Fitting a nanobody to the C2 domain of PI3K gamma

How does a binder grip a surface where polar and oily groups lie side by side? That was the problem posed by the C2 domain of human phosphatidylinositol 4,5-bisphosphate 3-kinase catalytic subunit gamma. Its site mixed glutamines, charged residues and hydrophobic side chains across beta strands and their neighboring loops. Covering the oily groups releases water, but any polar group buried along with them needs a new hydrogen-bond partner.

The target sequence: CDRKFRVKIRGIDIPVLPRNTDLTVFVEANIQHGQQVLCQRRTSPKPFTEEVLWNVWLEFSIKIKDLPKGALLNLQIYCGKAPALSSKASAESPSSESKGKVQLLYYVNLLLIDHRFLLRRGEYVLHMWQISGKGEDQGSFNADKLTSATNPDKENSMSISILLD

The starting binder, a nanobody of 123 residues: DVQLVESGGGLVQAGGSLRLSCAASGFDLDTGFMYWGRQAPGKGREWVSGIDLLVGNTYYASSVKGRFTISRDNAKNTLYLQMNNLKPEDTALYYCATREYSFGGPIQKKEYWGQGTQVTVSS

The predicted pose of the binder on its target:
């Protein structure tokens, strides 16, 4: 109960790569409640290929016991041009503007505490929602409906593999 | 400051073609999401076509699929909508817009749009 919450980001799979081959990709994981981001972690950027593996634990500063009811794990896929996402440049370079040119491509939500008040555990392969110009997404954000289970286009979407222990 | 200026509208007979242009400033066409929308008199806004600028995927409403083509020219920083086989029901004020989604947090969106260009299709 005093353990910090963590999630293992195993990797992502996408059936069809973007046409631009000079892209890098990273995962941002947010613990959120309502409209508030309680804690945020990111993987390192990697070349964007059909399968990208990190196999990394992201440990959050929030303890499991402190997760509120309705807390979501929000997973976001960001992409940018390769030089803009270099992690090596952050320590020595003042050019932070080039690192800020990223684009959100995919997202998915997972409710962390189920209806029985138990923390979700195990391996998940989540089918992500694609950020697009679809008319339906111009209304309101609805976290309950933006999960893997409700995704209407699972065959053509990116998937993300995670582990919760 | 994001600025979007549409042009290329006008009066055209049914079956005809028009190409709309959206000149952008304060916003590069190398990342982000842009779309065309339209608003007919007395009706709500309708999303027409969109493009993901980083990866190049295009999207169309069912009412225009096969007739309209969205494209861009990064050198001119301009988004286009080629409209073929126009019908009287396509008559509307056409506007371009950007849609930004949050970076580093819950997904929220913010939109910027131009004033629009009128397209009128006579029977």
């Amino acid at each position: 109960c005093d353990r910090k919450f963590r999630v293992k980001i195993r990797g992502i799979d996408i059936p069809v790569l973007p046409r631009n081959t000079d892209l890098t990709v990273f995962v941002e994981a947010n613990i959120q409640h309502g409209q508030q981001v309680l804690c945020q972690r990111r993987t390192s950027p990697k070349p964007f290929t059909e399968e990208v593996l990190w196999n990394v634990w992201l440990e959050f500063s929030i303890k499991i016991k402190d997760l509120p009811k309705g807390a979501l794990l929000n997973l976001q896929i960001y992409c940018g041009k390769a030089p803009a996402l270099s992690s090596k440049a952050s320590a020595e370079s003042p050019s932070s503007e080039s690192k800020g040119k990223v684009q959100l491509l995919y997202y998915v939500n997972l409710l962390l505490i189920d209806h029985r008040f138990l923390l979700r555990r195990g391996e998940y392969v989540l089918h992500m929602w694609q950020i697009s110009g679809k008319g339906e997404d111009q209304g309101s954000f609805n976290a309950d409906k933006l999960t893997s289970a409700t995704n209407p286009d699972k065959e053509n979407s990116m998937s993300i593999s995670i582990l919760l222990d | 400051d994001v600025q979007l200026v549409e042009s290329g509208g006008g009066l055209v007979q049914a079956g005809g073609s028009l190409r709309l242009s959206c000149a952008a400033s304060g916003f590069d066409l190398d990342t982000g999401f842009m779309y065309w929308g339209r608003q007919a008199p007395g009706k709500g806004r309708e999303w027409v076509s969109g493009i993901d600028l980083l990866v190049g995927n295009t999207y169309y409403a069912s009412s225009v699929k096969g007739r309209f083509t969205i494209s861009r020219d990064n050198a001119k920083n301009t988004l286009y909508l080629q409209m073929n086989n126009l019908k009287p029901e396509d008559t509307a004020l056409y506007y371009c817009a950007t849609r930004e989604y949050s970076f580093g947090g819950p997904i929220q969106k913010k939109e910027y749009w131009g004033q629009g260009t009128q397209v009128t299709v006579s029977s």

All structures and binding changes here were computed from predicted interfaces, not measured. Numbering runs sequentially along each chain, without an antibody scheme. Each design added mutations to the template, meaning the best binder up to that point, within its three binding loops, CDR1, CDR2 and CDR3.

1. Judged against the starting template, the L54Y, Y59T variant's predicted hold on the target was looser. In CDR2, Leu54 had rested against the target's Leu23, Cys79 and Gln103, while Tyr59 only grazed target Gly133. A tyrosine may have been too bulky at 54, but the variant could not be placed reliably, so that remained a guess.

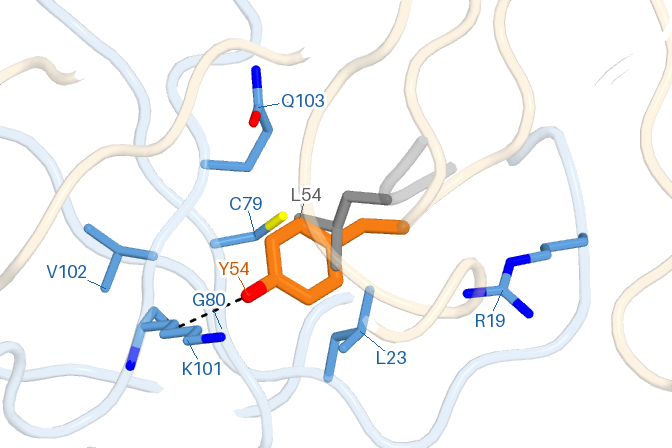
L54Y, with the old side chain gray, the new one orange, and target residues including Leu23, Cys79 and Gln103 blue. Throughout, dashed lines are the polar contacts of just the one model drawn; the description keeps to bonds found in a majority of the models.

2. Next came P106L, Q108L and K109E in CDR3, and the result was a looser predicted binder. Pro106 had met the target's Gln32 and Val37, Gln108 had brushed its Gln35, and Lys109 had leaned on its Gln138. No trustworthy structure emerged to show whether the leucines or the charge reversal mattered.

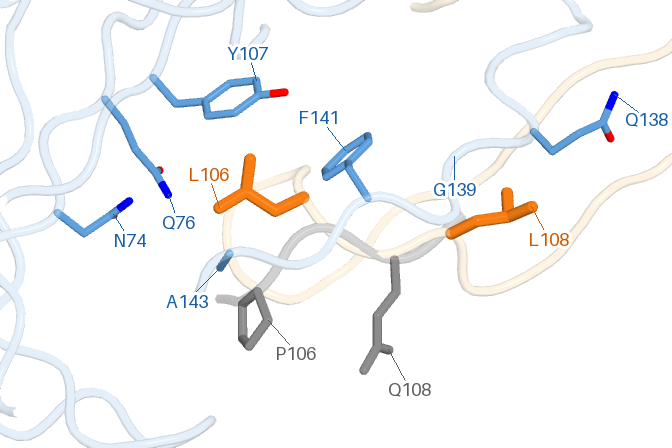
P106L and Q108L, with the old binder overlaid on the new pose, near target Gln76, Tyr107 and Phe141.

3. Once R99I and F103V were made in CDR3, the modelled interaction was roughly preserved, and the template stayed. Ile99 kept the arginine's contact with target Gln138. Phe103 had nestled among the target's Phe26, Arg42, Tyr78 and Val102; in a shifted pose, valine kept Val102 and made backbone hydrogen bonds to target Ser98 and Gly100. Those bonds, or Ile99, may have offset the missing ring.

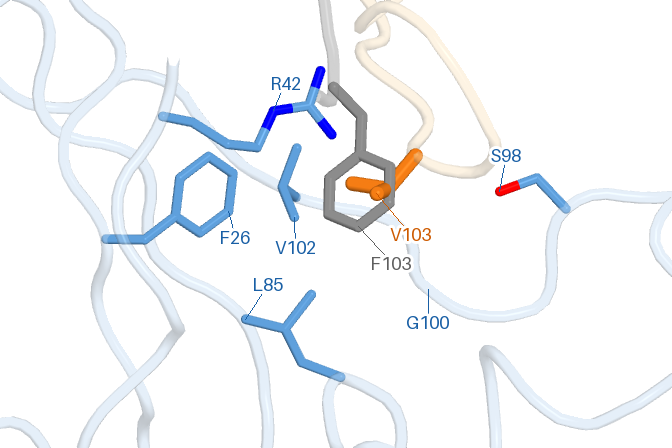
F103V, overlaid on the new pose, with target Phe26, Ser98, Gly100 and Val102.

4. Under F33T, Y101L and P106T, the predicted interface probably became weaker. In CDR1, Thr33 hydrogen-bonded to target Gln103 but gave up the ring's contacts with target Ile131 and Ser132. In CDR3, Leu101 left that same loop for the target's Tyr78 and Val102, and Thr106 hardly reached the target. The binder also shifted, which further obscured each mutation's part.

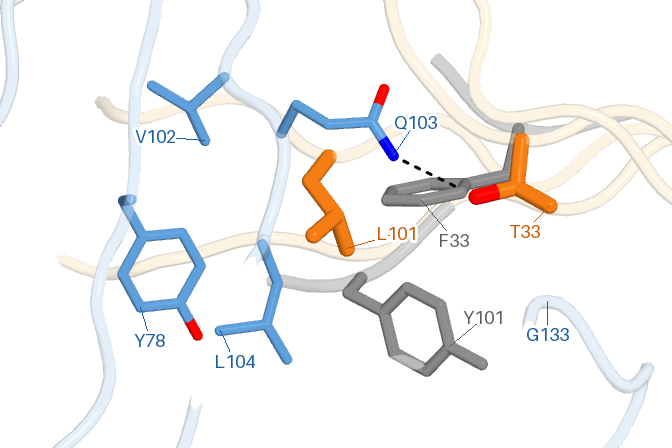
Y101L and F33T, overlaid on the new pose, with target Tyr78, Val102 and Gln103.

5. The L29S and P106L mutations greatly boosted predicted affinity, and both entered the template. Leu106 kept proline's contacts with the target's Gln32 and Val37 and added its Gln35, plausibly because a longer nonpolar side chain covered more of that patch. Position 29 in CDR1 made no lasting contact before or after, though an indirect contribution could not be excluded.

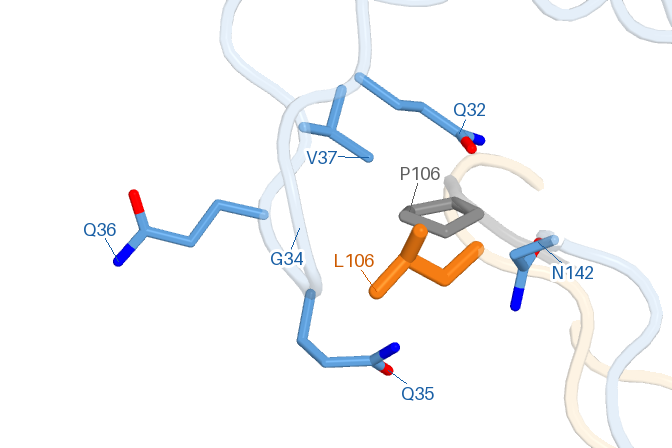
P106L beside target Gln32, Gln35 and Val37.

6. The variant carrying M34Q, D52N and R99I was predicted to associate slightly more readily, and it became the template. In CDR2, Asn52 hydrogen-bonded to target Gln103, which aspartate had only skimmed in the preceding template; an amide can donate such bonds as well as accept them. Ile99 traded a salt bridge with target Glu136 for contact with target Gly133, while Gln34 in CDR1 had no steady partner.

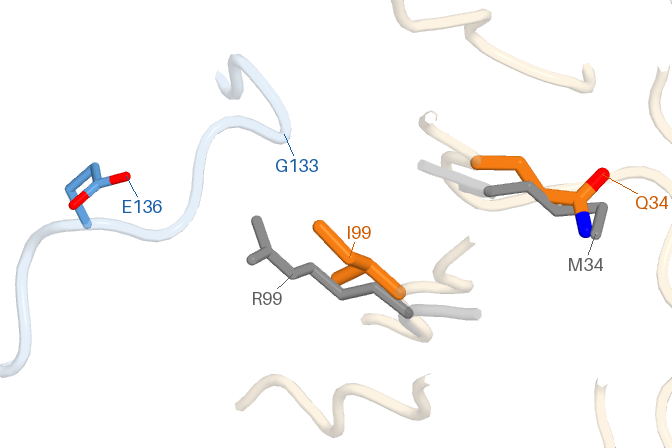
R99I and M34Q, with target Gly133 and Glu136.

7. With N52L and K109P, the computed hold was about as firm as before, and neither mutation was kept. Leu52 exchanged the hydrogen bond to target Gln103 for contact with target Ile131, and Pro109 lay against target Phe141 as lysine had. The bond from position 52 therefore seemed replaceable, perhaps helped by a new salt bridge from binder Asp30 to target Lys101.

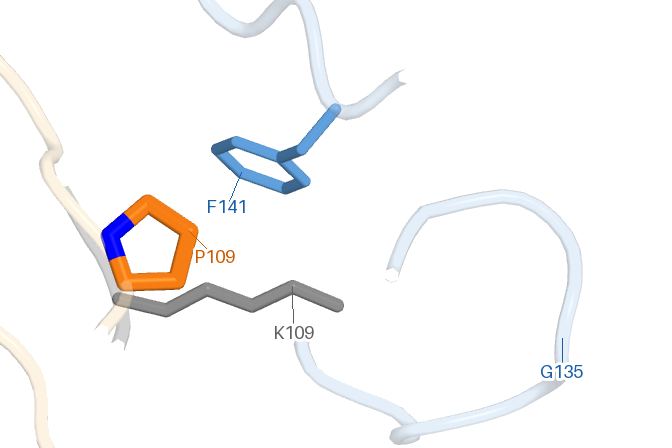
K109P near target Gly135 and Phe141.

8. N57T and Y59E in CDR2 gave a tighter predicted binder, and both were carried forward. Thr57 lay against target Arg19, whose backbone asparagine had hydrogen-bonded, and Glu59 only brushed target Lys134. Those modest changes explained little. The gain may have arisen elsewhere, as the binder's Phe33, Tyr35 and Tyr101 picked up contacts along the target loop from Ile131 to Gly135.

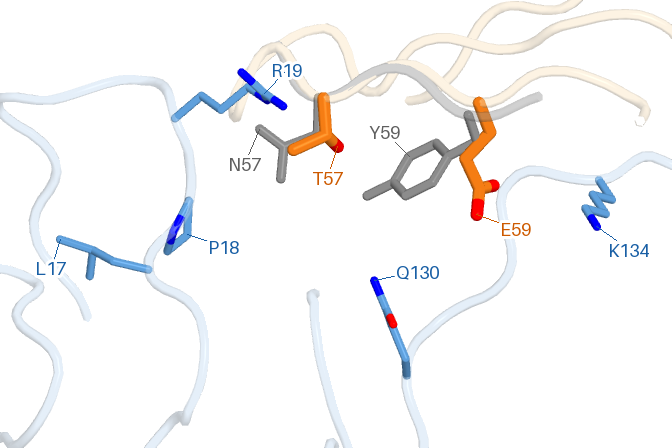
N57T and Y59E, with target Arg19, Gln130 and Lys134.

9. Once D28T, T31S and F103P were made, the modelled interaction was undermined. In CDR1, Thr28 scarcely reached the target, and Ser31 kept threonine's partners while adding hydrogen bonds. Pro103, however, left only a backbone hydrogen bond to target Arg42 where the ring had been well surrounded, making it the likeliest cause.

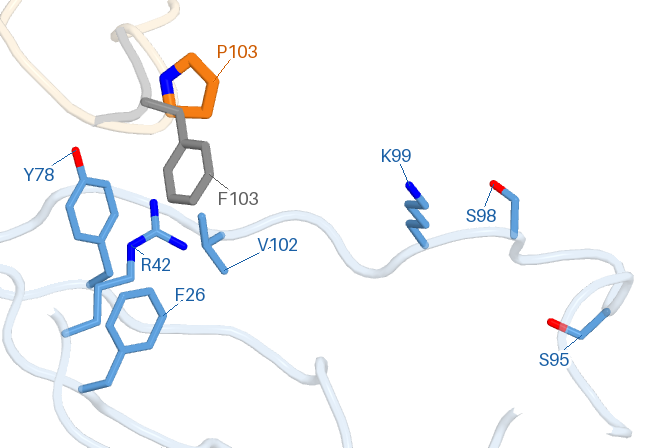
F103P among target Phe26, Arg42, Tyr78 and Val102.

10. Under F33P and F103Y, the predicted interface became far weaker. Pro33 lost phenylalanine's contacts with the target's Ile131, Ser132 and Gly133. Tyr103 still met target Phe26 and Arg42, but left target Tyr78 and hydrogen-bonded to target Ser86 in a different pose. Either the lost ring or the added hydroxyl could have driven that rearrangement.

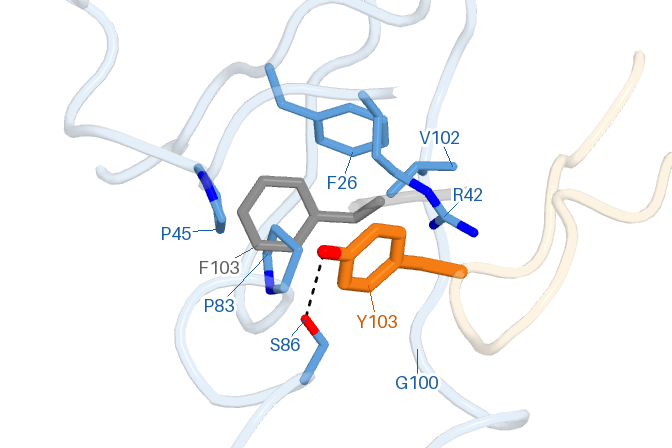
F103Y, overlaid on the new pose, with target Phe26, Arg42, Pro83 and Ser86.

11. The T57E, F103D variant was predicted to associate far less readily than the template. As the binder shifted, Glu57 left the target's Arg19 to hydrogen-bond with its Gln130. Asp103 formed a salt bridge with target Arg42 but lost target Phe26 and Tyr78. Stripping water from a carboxylate is costly, and the new charge pair apparently could not cover the losses.

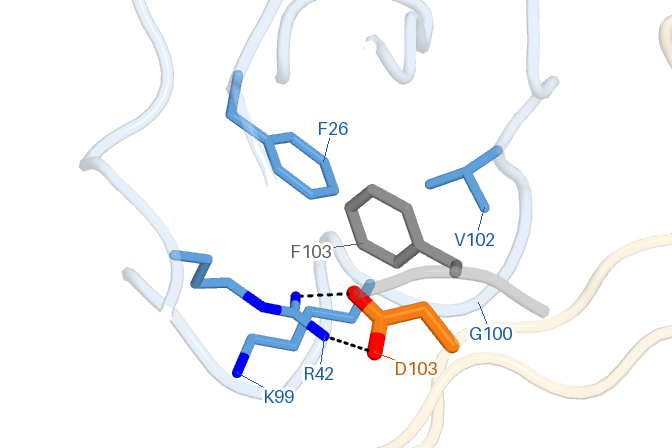
F103D, overlaid on the new pose, with target Phe26, Arg42 and Gly100.

12. The V55H and L106N mutations severely compromised predicted affinity. Val55 in CDR2 had sat against target Pro18, and Leu106 against target Gln32, Gln35 and Val37. Both replacements were more polar and may have suited those patches poorly, although no dependable pose was available to check this.

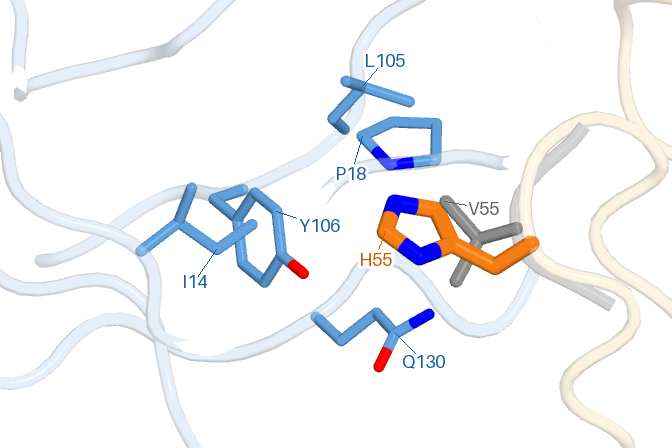
V55H, overlaid on the new pose, with target Pro18, Leu105 and Tyr106.

13. Judged against the template, the V55W, I107S variant's computed hold was far looser. Trp55 kept target Pro18 and added target Leu105 in a shifted pose. Ile107 in CDR3 had fitted among the target's Gln76, Leu104, Tyr107 and Phe141; serine instead hydrogen-bonded to its Glu28, Gln76 and Tyr78. Those bonds were probably a poor substitute for hydrophobic burial, though tryptophan's bulk may also have displaced the binder.

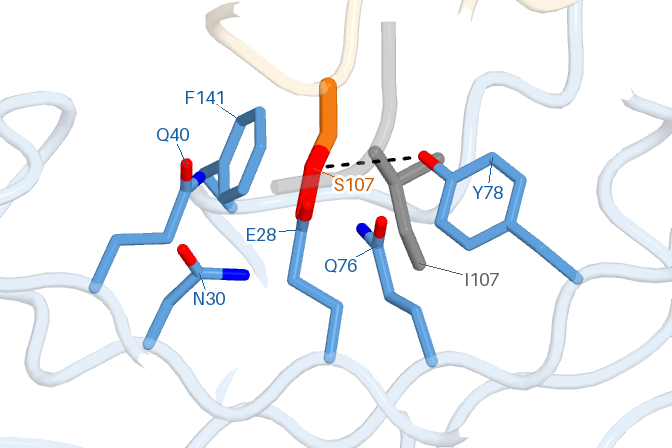
I107S, overlaid on the new pose, with target Glu28, Gln76, Tyr78 and Phe141.

14. The next design combined G32Y and G105T, and it was a far looser predicted binder. Both glycines had made backbone hydrogen bonds, Gly32 in CDR1 to target Gln103 and Gly105 in CDR3 to target Glu28 and Gln76. Their replacements made only glancing contacts, suggesting that the added side chains kept the backbone from approaching closely.

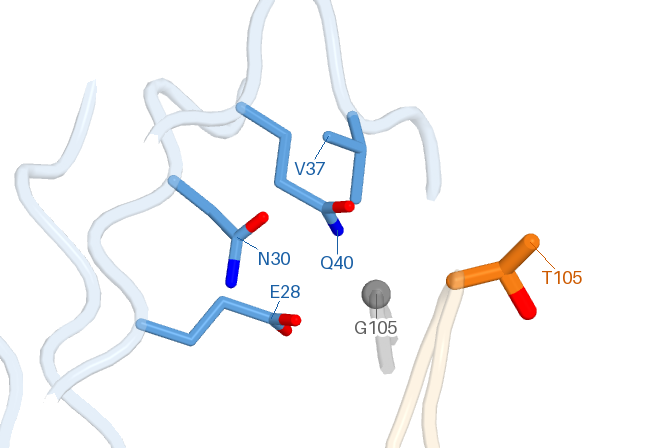
G105T near target Glu28, Asn30, Val37 and Gln40.

15. Once N52R, T57Y and G105Q were made, the modelled interaction was badly undermined. Arg52 bonded to the target backbone at Ile131 and Ser132, Tyr57 reached target Tyr106 and Gln130, and Gln105 found target Arg42 and Pro94. Yet the pose had shifted, and the original backbone bonds from binder positions 32 and 105 were gone. The result again suggested a need for glycine at 105, without isolating it.

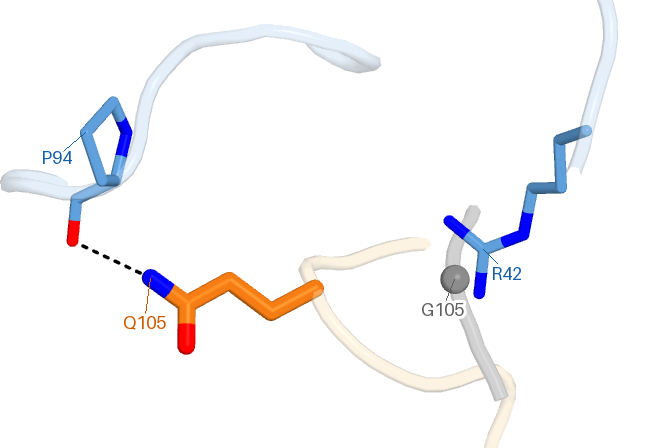
G105Q, overlaid on the new pose, with target Arg42 and Pro94.

16. Under V55M and F103I, the predicted interface became much weaker. Met55 kept target Pro18, and Ile103 kept most of phenylalanine's neighbors but lost target Tyr78 as the binder moved. A branched side chain may have fitted less well than a flat ring, but the contacts did not fully explain so large a drop.

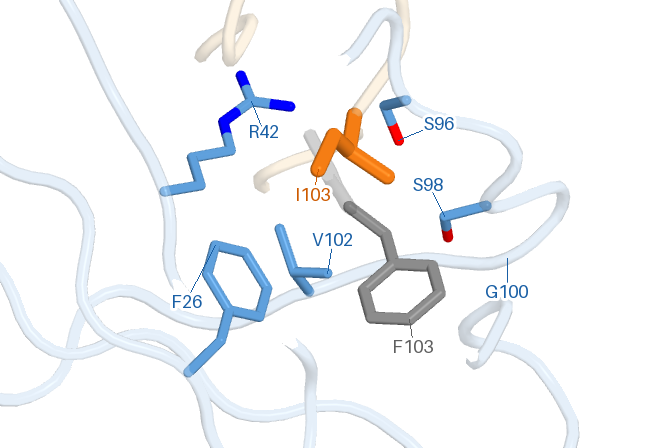
F103I, overlaid on the new pose, with target Phe26, Arg42, Ser98 and Val102.

17. The variant with N52R, F103S and G104V was expected to associate far less readily. It gave up the amide that bonded to target Gln103, the ring beside target Phe26, and the CDR3 glycine whose backbone bonded to target Tyr78. Any of these could have mattered, and the new arrangement was too uncertain to interpret.

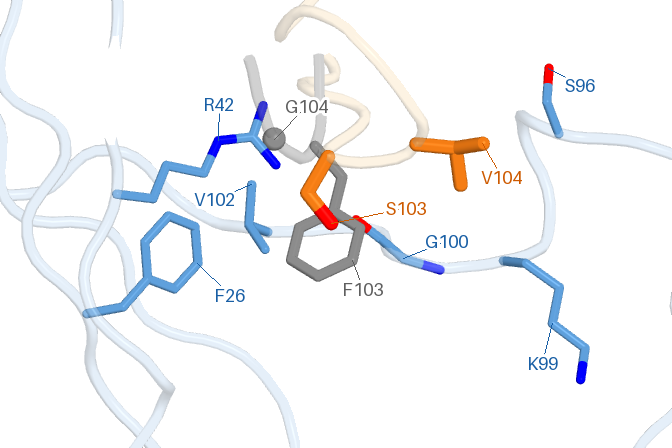
F103S and G104V, overlaid on the new pose, with target Phe26, Arg42 and Val102.

18. The F103I, L106R and K109P mutations compromised predicted affinity. Ile103 lost the target's Phe26, Arg42 and Tyr78. Arg106 gained a salt bridge to target Asp144 but left target Gln32 and Val37, and Pro109 swapped a backbone partner, target Asp137, for contact with target Phe141. Since K109P had been tolerated in design 7, lost packing at 103 and 106 seemed the likelier cause.

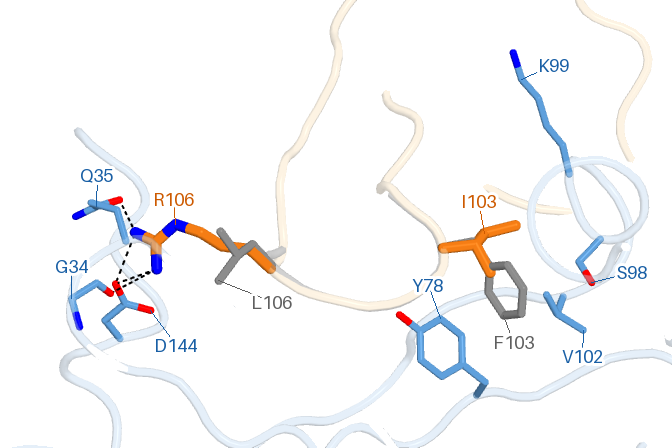
F103I and L106R, with target Gln35, Tyr78, Val102 and Asp144.

19. With I99R and L106P, which restored two starting residues, the computed hold was looser than the template's. Arg99 hydrogen-bonded to the target backbone at Ser132, Gly133 and Gly135, while Pro106 retained only target Val37. Binder Gly32 and Asn52 also lost their bonds to target Gln103. This fitted a preference for leucine at 106, although the two reversions could not be separated.

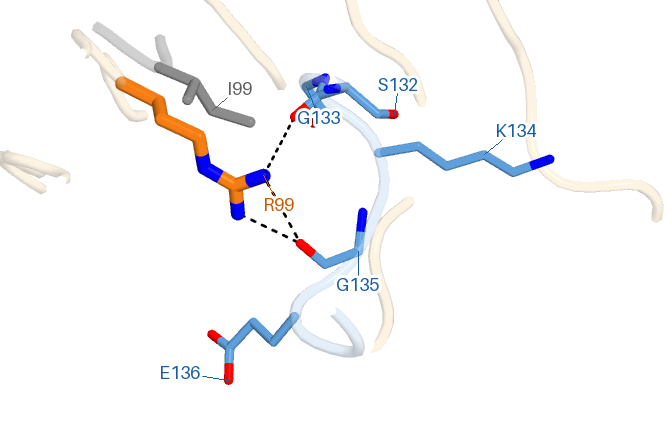
I99R beside target Ser132, Gly133, Gly135 and Glu136.

The best overall was design 8, carrying L29S, M34Q, D52N, N57T, Y59E, R99I and P106L. It was predicted to bind far better than the starting nanobody, with a confidently modelled interface.

Its sequence: DVQLVESGGGLVQAGGSLRLSCAASGFDSDTGFQYWGRQAPGKGREWVSGINLLVGTTEYASSVKGRFTISRDNAKNTLYLQMNNLKPEDTALYYCATIEYSFGGLIQKKEYWGQGTQVTVSS

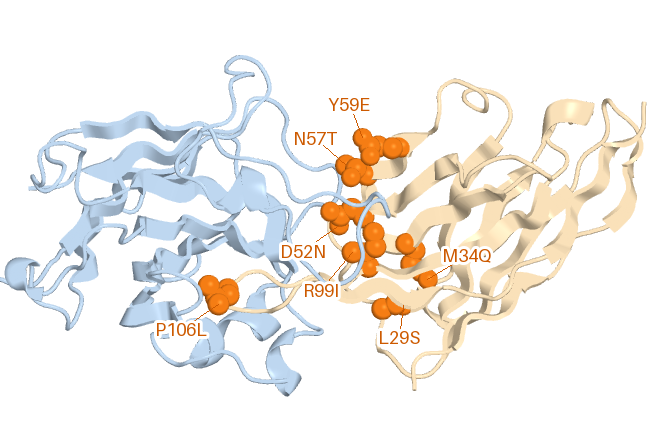
The whole final complex, with the target pale blue, the binder pale orange, and side chains that differ from the start as orange spheres.

So what did this target ask of a binder? No mutation was tested alone, so each preference is an inference. Above all, the predictions favored a CDR3 with hydrophobic side chains flanking two glycines. Phe103 lay among the target's Phe26, Arg42, Tyr78 and Val102, while Gly104 and Gly105 offered their backbone to its Tyr78, Glu28 and Gln76. Leu106 covered target Gln32, Gln35 and Val37, and Ile107 met target Leu104, Tyr107 and Phe141.

Around that core, the favored design set aromatic Phe33 and Tyr101, with aliphatic Ile99, against the target loop from Ile131 to Gly133. Gly32 and the more replaceable Asn52 hydrogen-bonded to target Gln103, and the modestly sized Leu54, Val55 and Thr57 met target Leu23, Pro18 and Arg19.

The predictions disfavored designs that added side chains to those glycines, removed the ring at 33, or put polar residues at 106 or 107. Replacing Phe103 was tolerated only once, by valine alongside R99I in a shifted pose. New salt bridges and hydrogen bonds repeatedly failed to rescue designs that lost these features, so the predictions favored keeping the nonpolar fit and close backbone approach before adding polar contacts.